Nanobody replacements against a Rieske domain-containing protein

A tryptophan in a surface loop is the landmark of this site on the Rieske domain-containing protein from Sedentaria. Around it lie further loops, a short helical stretch and part of a strand. The binder is a nanobody of 119 residues. Every structure and binding effect described here comes from computation, and none has been measured.

Target sequence: MADSNWHKVGDVTSLSRRRCHPLYAETNKNDDLVLLFARGQFHAMEAWCSHLGGPLFKGDIEDFQGRPHIMCPWHGYMFDVEKGTNSIGLRQEVFPTKVEEGHVWVQYKCPLKLEPIGR

Starting nanobody: EVQLVESGGGLVQPGGSLRLSCAASGFTFPNGNMSWVRQAPGKGLEWVSYIKDDGSRTNYADSVKGRFTISRDNSKNTLYLQMNSLRAEDTASYYCARRYFGPEIRLVWGQGTLVTVSS

The two are predicted to dock like this:
Amino acid sequence: MADSNWHKVGDVTSLSRRRCHPLYAETNKNDDLVLLFARGQFHAMEAWCSHLGGPLFKGDIEDFQGRPHIMCPWHGYMFDVEKGTNSIGLRQEVFPTKVEEGHVWVQYKCPLKLEPIGR
Amino acid sequence: EVQLVESGGGLVQPGGSLRLSCAASGFTFPNGNMSWVRQAPGKGLEWVSYIKDDGSRTNYADSVKGRFTISRDNSKNTLYLQMNSLRAEDTASYYCARRYFGPEIRLVWGQGTLVTVSS
Repeated sequence: MADSNWHKVGDVTSLSRRRCHPLYAETNKNDDLVLLFARGQFHAMEAWCSHLGGPLFKGDIEDFQGRPHIMCPWHGYMFDVEKGTNSIGLRQEVFPTKVEEGHVWVQYKCPLKLEPIGR
Repeated sequence: EVQLVESGGGLVQPGGSLRLSCAASGFTFPNGNMSWVRQAPGKGLEWVSYIKDDGSRTNYADSVKGRFTISRDNSKNTLYLQMNSLRAEDTASYYCARRYFGPEIRLVWGQGTLVTVSS
């Protein structure tokens, strides 16, 4: 069973209204993810750009070479939303998503929340 | 105050090796994801390498892959870059960088360490 660590992150209808949502990890801020919605599908990846740590959830989804990419707002590097790849060798780790019974689920090592954790 | 201090730069012949260090201090939360970047004289910033906060994943620019190795010792708050088979085009100031999760999220880097590859 490869799917034992699935975590519910929210309602499909609500989450599909915006292209990006930060997902706050209960472990620490470095583990935060971004939930991306493109071409009717959800994708999850590391929230912080592997270049210099820019916040991908503040970026834009752009079509590049026929595929949706998330563009980091700090330096403009783009990552394929499905594969997490970039043309110069930067890579974002990506995580499986699924839609089940009207909810979006992400496979990850810890629970994820739509609201900021702690202060 | 949070601080990163690079060291280990110097003059080296082509084909030689250098080991750079980056000492981190003043951070009050878990270790962060870190990168090495470089800037050749008169050029823009070039990403070199990335390492995850727990060391579990590394990435390299194609221009250095196979020659450079990023590593970290979290017990010493120190990041390393082992540079082998150095070439003239590796001449640059090298900076380490990470994100600081303070009252405002910001990028922290040091003053850099100069590497000169010349015969």

Numbering runs sequentially along each chain and follows no antibody scheme. Each candidate makes a replacement in the reference, the best design up to that point.

1. Problem: In CDR2, D53 rests against target N30, near the like-charged target D31. Tag the replacement D to S at position 53 as better, worse or a tie. Solution: Worse, by prediction. The candidate has no reliable modelled pose. Serine removes the like charge, but perhaps gives up useful contact with target N30.

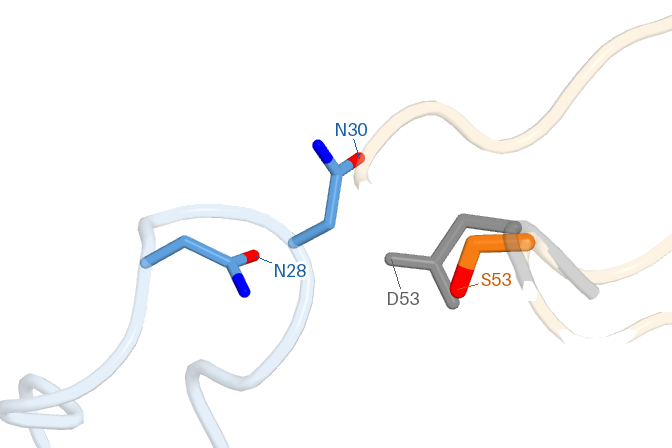
D to S at position 53 near target N28 and N30, with the old side chain gray, the new one orange and target residues blue. Here and below, any dashes link polar atoms that lie close in one sampled model; the text counts only contacts that most of the models share.

2. Problem: Y50 in CDR2 lies against target S50. Estimate whether Y to T at position 50 improves, impairs or maintains binding. Solution: It likely maintains predicted binding, and the reference stays. T50 hydrogen-bonds to the backbone of target H51, while binder S35 loses its bond there. Binder N33 gains a hydrogen bond to target N30, and binder K52 loses its salt bridge to target D31. These and other shifts seem to cancel.

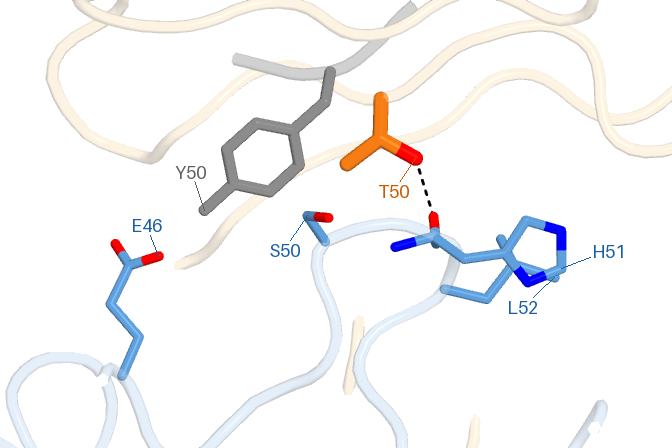
Y to T at position 50, with target E46, S50, H51 and L52.

3. Problem: R57 in CDR2 forms salt bridges with target E46 and E93 and hydrogen-bonds to the backbone of target R91. Should R to E at position 57 be considered a gain of binding? Solution: No, a large loss is predicted. No dependable pose emerges, plausibly because the new negative charge faces acidic partners.

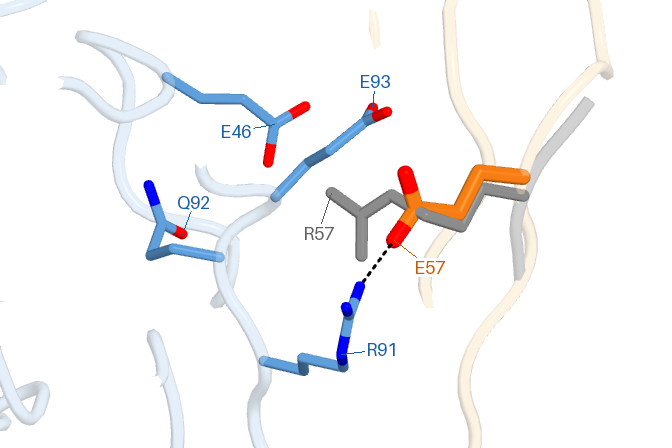
R to E at position 57, with target E46, R91, Q92 and E93.

4. Problem: T58 in CDR2 makes no lasting contact with the target. Is T to I at position 58 better, worse or a tie? Solution: Worse in the prediction, with the binder's placement uncertain. Contacts do not explain this, although the neighbouring binder R57 and N59 both touch the target and could be disturbed.

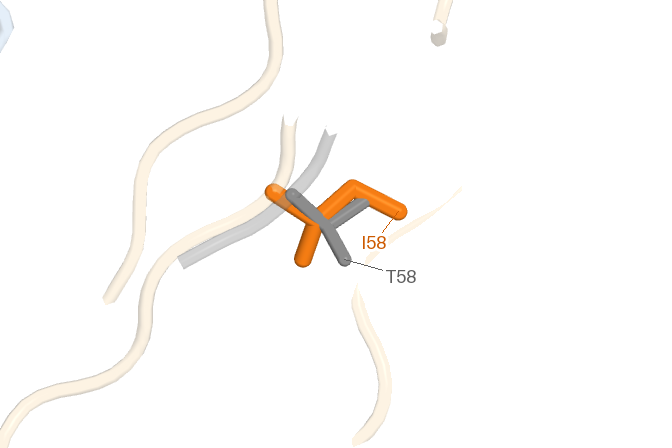
T to I at position 58, with no target residue close enough to draw.

5. Problem: N33 in CDR1 only grazes target N30. Estimate the effect on binding of N to T at position 33. Solution: It is expected to impair binding severely, and the complex cannot be modelled with confidence. So light a contact hardly accounts for that. Threonine's branching near the backbone, or its lack of an amide, may fit poorly here.

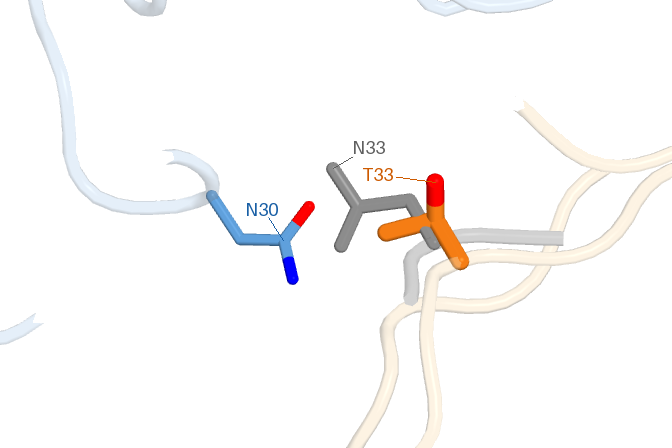
N to T at position 33, with target N30.

6. Problem: I105 in CDR3 leans on target W48. Does I to V at position 105 gain binding? Solution: No, the predicted effect is neutral, and the reference keeps isoleucine. V105 sits against target W74 instead. Either branched hydrophobic side chain can apparently find a tryptophan to cover.

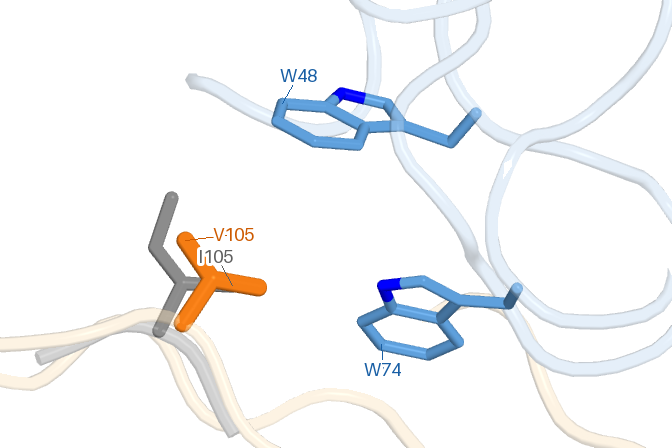
I to V at position 105, with target W48 and W74.

7. Problem: L107 in CDR3 makes a nonpolar contact with target L52. Tag L to S at position 107 as better, worse or a tie. Solution: The computed result is worse, and no trustworthy pose is found. A small polar serine is probably a poor partner for the target's leucine.

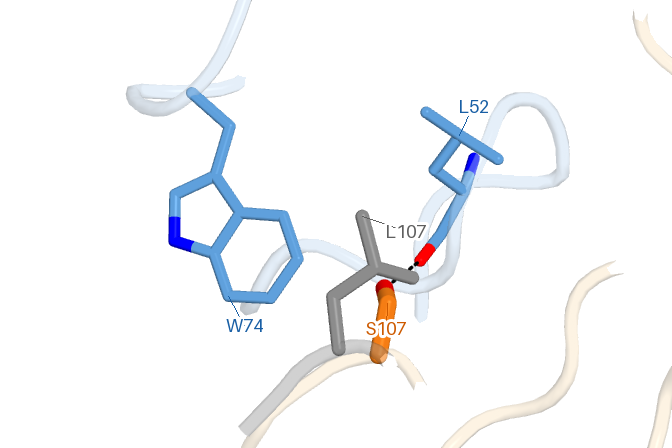
L to S at position 107, with target L52 and W74.

8. Problem: R99 in CDR3 lies along target W48 and G53 and hydrogen-bonds to the backbone of that glycine. Does R to F at position 99 improve, impair or maintain binding? Solution: It greatly impairs predicted binding, leaving the pose unresolved. Phenylalanine could in principle stack on tryptophan, but it lacks the flexible reach and hydrogen-bond donors that this spot seems to need.

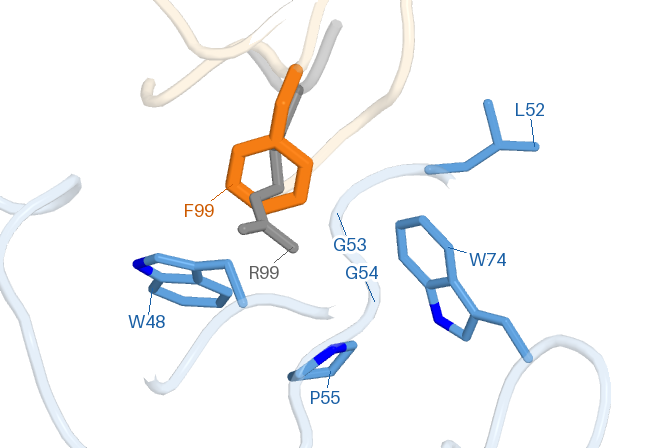
R to F at position 99, with target W48, L52, G53 and W74 among the residues shown.

9. Problem: K52 in CDR2 forms a salt bridge with target D31. Should K to V at position 52 count as a gain? Solution: No, modelled binding falls sharply, with no credible pose. Valine has neither lysine's charge nor its length. The salt bridge is unlikely to be the whole story, since candidate 2 loses it and still ties.

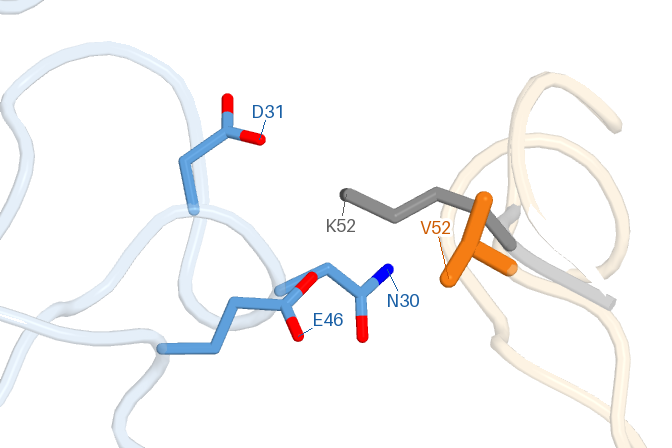
K to V at position 52, with target N30, D31 and E46.

10. Problem: Y100 in CDR3 has no persistent contact with the target. Is Y to E at position 100 better, worse or a tie? Solution: Better, by prediction, and this candidate becomes the reference. E100 makes no persistent contact either, so contacts leave the gain unexplained. An indirect effect on the loop's shape or charge is possible.

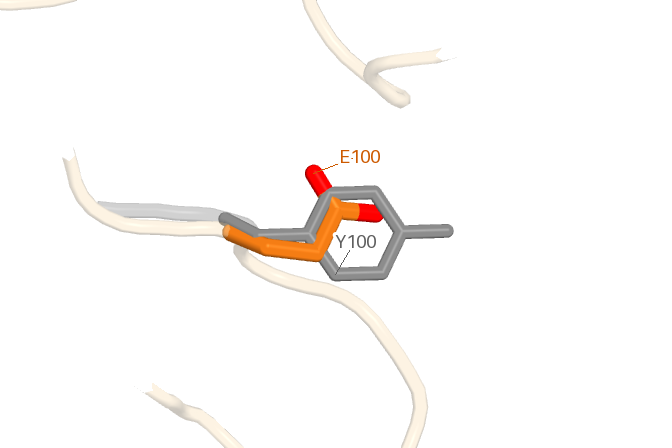
Y to E at position 100, with no target residue near enough to show.

11. Problem: In the reference carrying E100, binder L107 touches both target L52 and W74. Estimate how L to R at position 107 affects binding. Solution: Predicted binding is badly impaired, and the binder has no secure placement. As with serine, the inference is that this hydrophobic patch suits a nonpolar partner. A bulky charged one fares especially poorly.

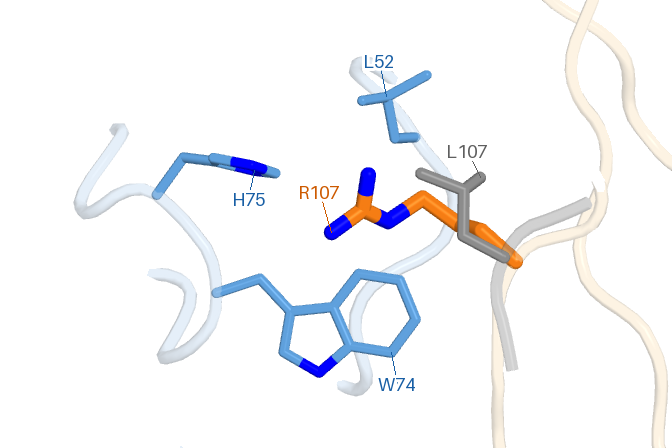
L to R at position 107, with target L52, W74 and H75.

12. Problem: Binder K52 still pairs with target D31. Is K to H at position 52 a gain-of-binding replacement? Solution: No, a large loss is computed, without a convincing pose. Histidine is shorter than lysine and mostly uncharged at neutral pH. Together with valine, it suggests that length, positive charge or both matter here.

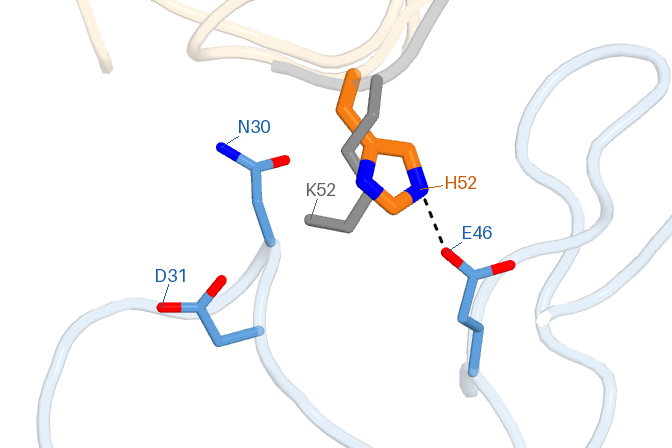
K to H at position 52, with target N30, D31 and E46.

13. Problem: Binder R57 retains its salt bridges to target E46 and E93 and its bond to the target R91 backbone. Tag R to K at position 57 as better, worse or a tie. Solution: Worse, as modelled. K57 merely rests against target E93, and binder K52 now lies near the like-charged target K109. Charge alone appears insufficient, perhaps because arginine's broad guanidinium group can serve several partners at once.

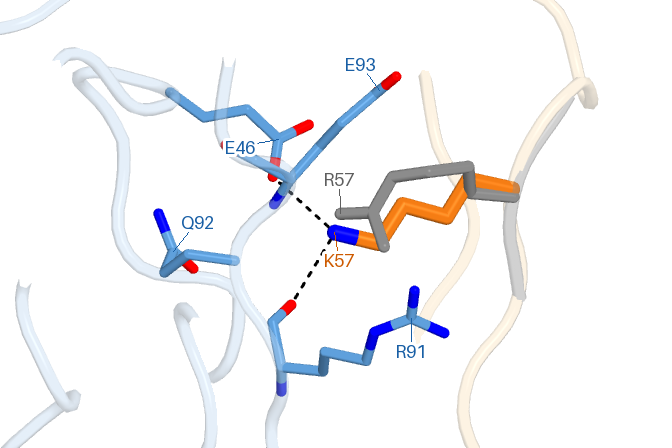
R to K at position 57, with target E46, R91, Q92 and E93.

14. Problem: F29 in CDR1 sits against target K29. Estimate whether F to D at position 29 improves, impairs or maintains binding. Solution: It likely improves predicted binding and joins E100 in a new reference. Binder D29 hydrogen-bonds to target N30. This polar stretch of helix may suit a hydrogen-bond acceptor better than an aromatic ring.

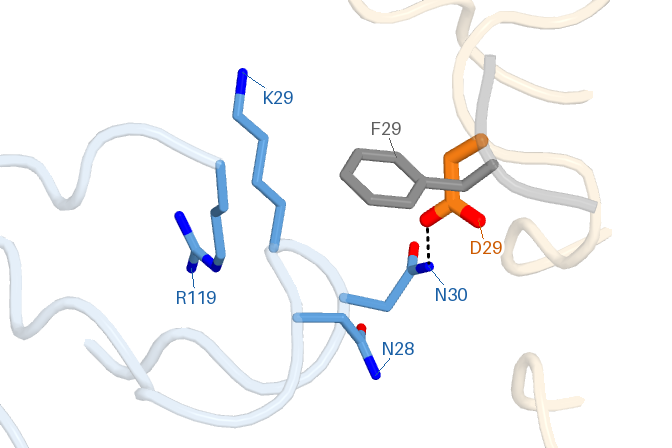
F to D at position 29, with target N28, K29, N30 and R119.

15. Problem: Binder N33 now brushes target N30 and W48. Should N to Q at position 33 be considered a gain? Solution: Yes, a gain is predicted, and Q33 enters the reference alongside D29 and E100. It hydrogen-bonds to the backbone of target C49 and contacts target G53. Meanwhile binder D53 loses a hydrogen bond to target N30, and binder R57 comes away from target E93. Glutamine's extra carbon probably carries the amide to a backbone that asparagine and threonine cannot reach.

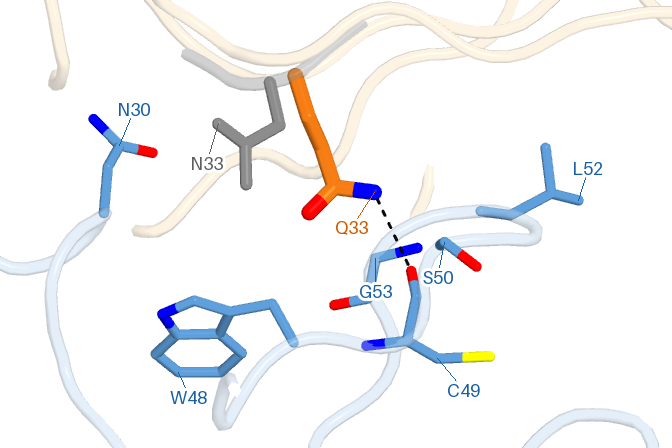
N to Q at position 33, with target N30, W48, C49 and G53 among the residues shown.

16. Problem: Binder R57 now holds a salt bridge to target E46 and a hydrogen bond to the target R91 backbone. Is R to H at position 57 better, worse or a tie? Solution: Far worse, by prediction. H57 scarcely reaches target R91. Binder K52 picks up salt bridges with target E46 and E93, but these do not make up the loss. Histidine presumably lacks the reach and charge to stand in for arginine.

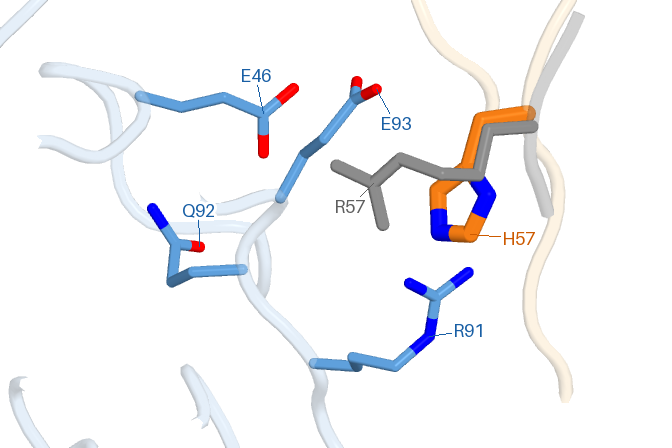
R to H at position 57, with target E46, R91, Q92 and E93.

The best design overall is candidate 15, which carries F to D at position 29, N to Q at position 33 and Y to E at position 100. It is predicted to bind far better than the starting nanobody, and its interface is modelled with confidence.

Final nanobody: EVQLVESGGGLVQPGGSLRLSCAASGFTDPNGQMSWVRQAPGKGLEWVSYIKDDGSRTNYADSVKGRFTISRDNSKNTLYLQMNSLRAEDTASYYCARREFGPEIRLVWGQGTLVTVSS

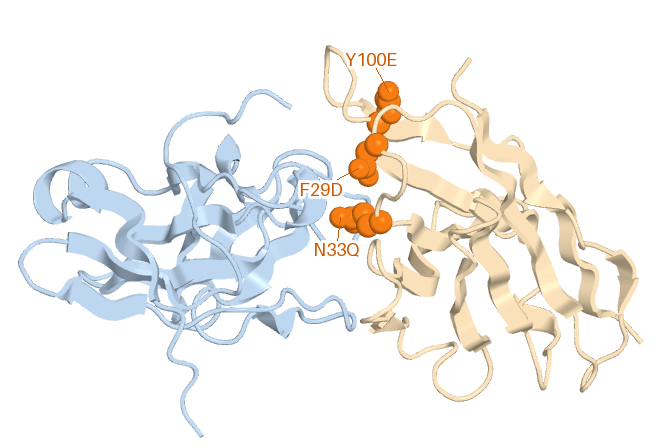
The whole final complex, with the target pale blue, the binder pale orange and the side chains that differ from the start as orange spheres.

For this target, the predictions favor polar groups that reach the backbone, combined with nonpolar cover for the tryptophans. Binder position 57 needs arginine to engage target E46 and the R91 backbone, and position 99 favors arginine along target W48 and G53. Position 33 favors glutamine reaching target C49, and position 29 favors aspartate beside target N30. Leucine suits position 107 against target L52 and W74, while position 105 accepts isoleucine or valine and position 50 tyrosine or threonine. Binder S35, W47, N59 and F101 also contact the target but remain untested.

Lysine at binder position 52 and glutamate at 100 are favored too, although the final contacts explain neither. The predictions argue against glutamate, histidine or even lysine at 57, polar or charged side chains at 107, phenylalanine at 99, threonine at 33, valine or histidine at 52, serine at 53 and isoleucine at 58.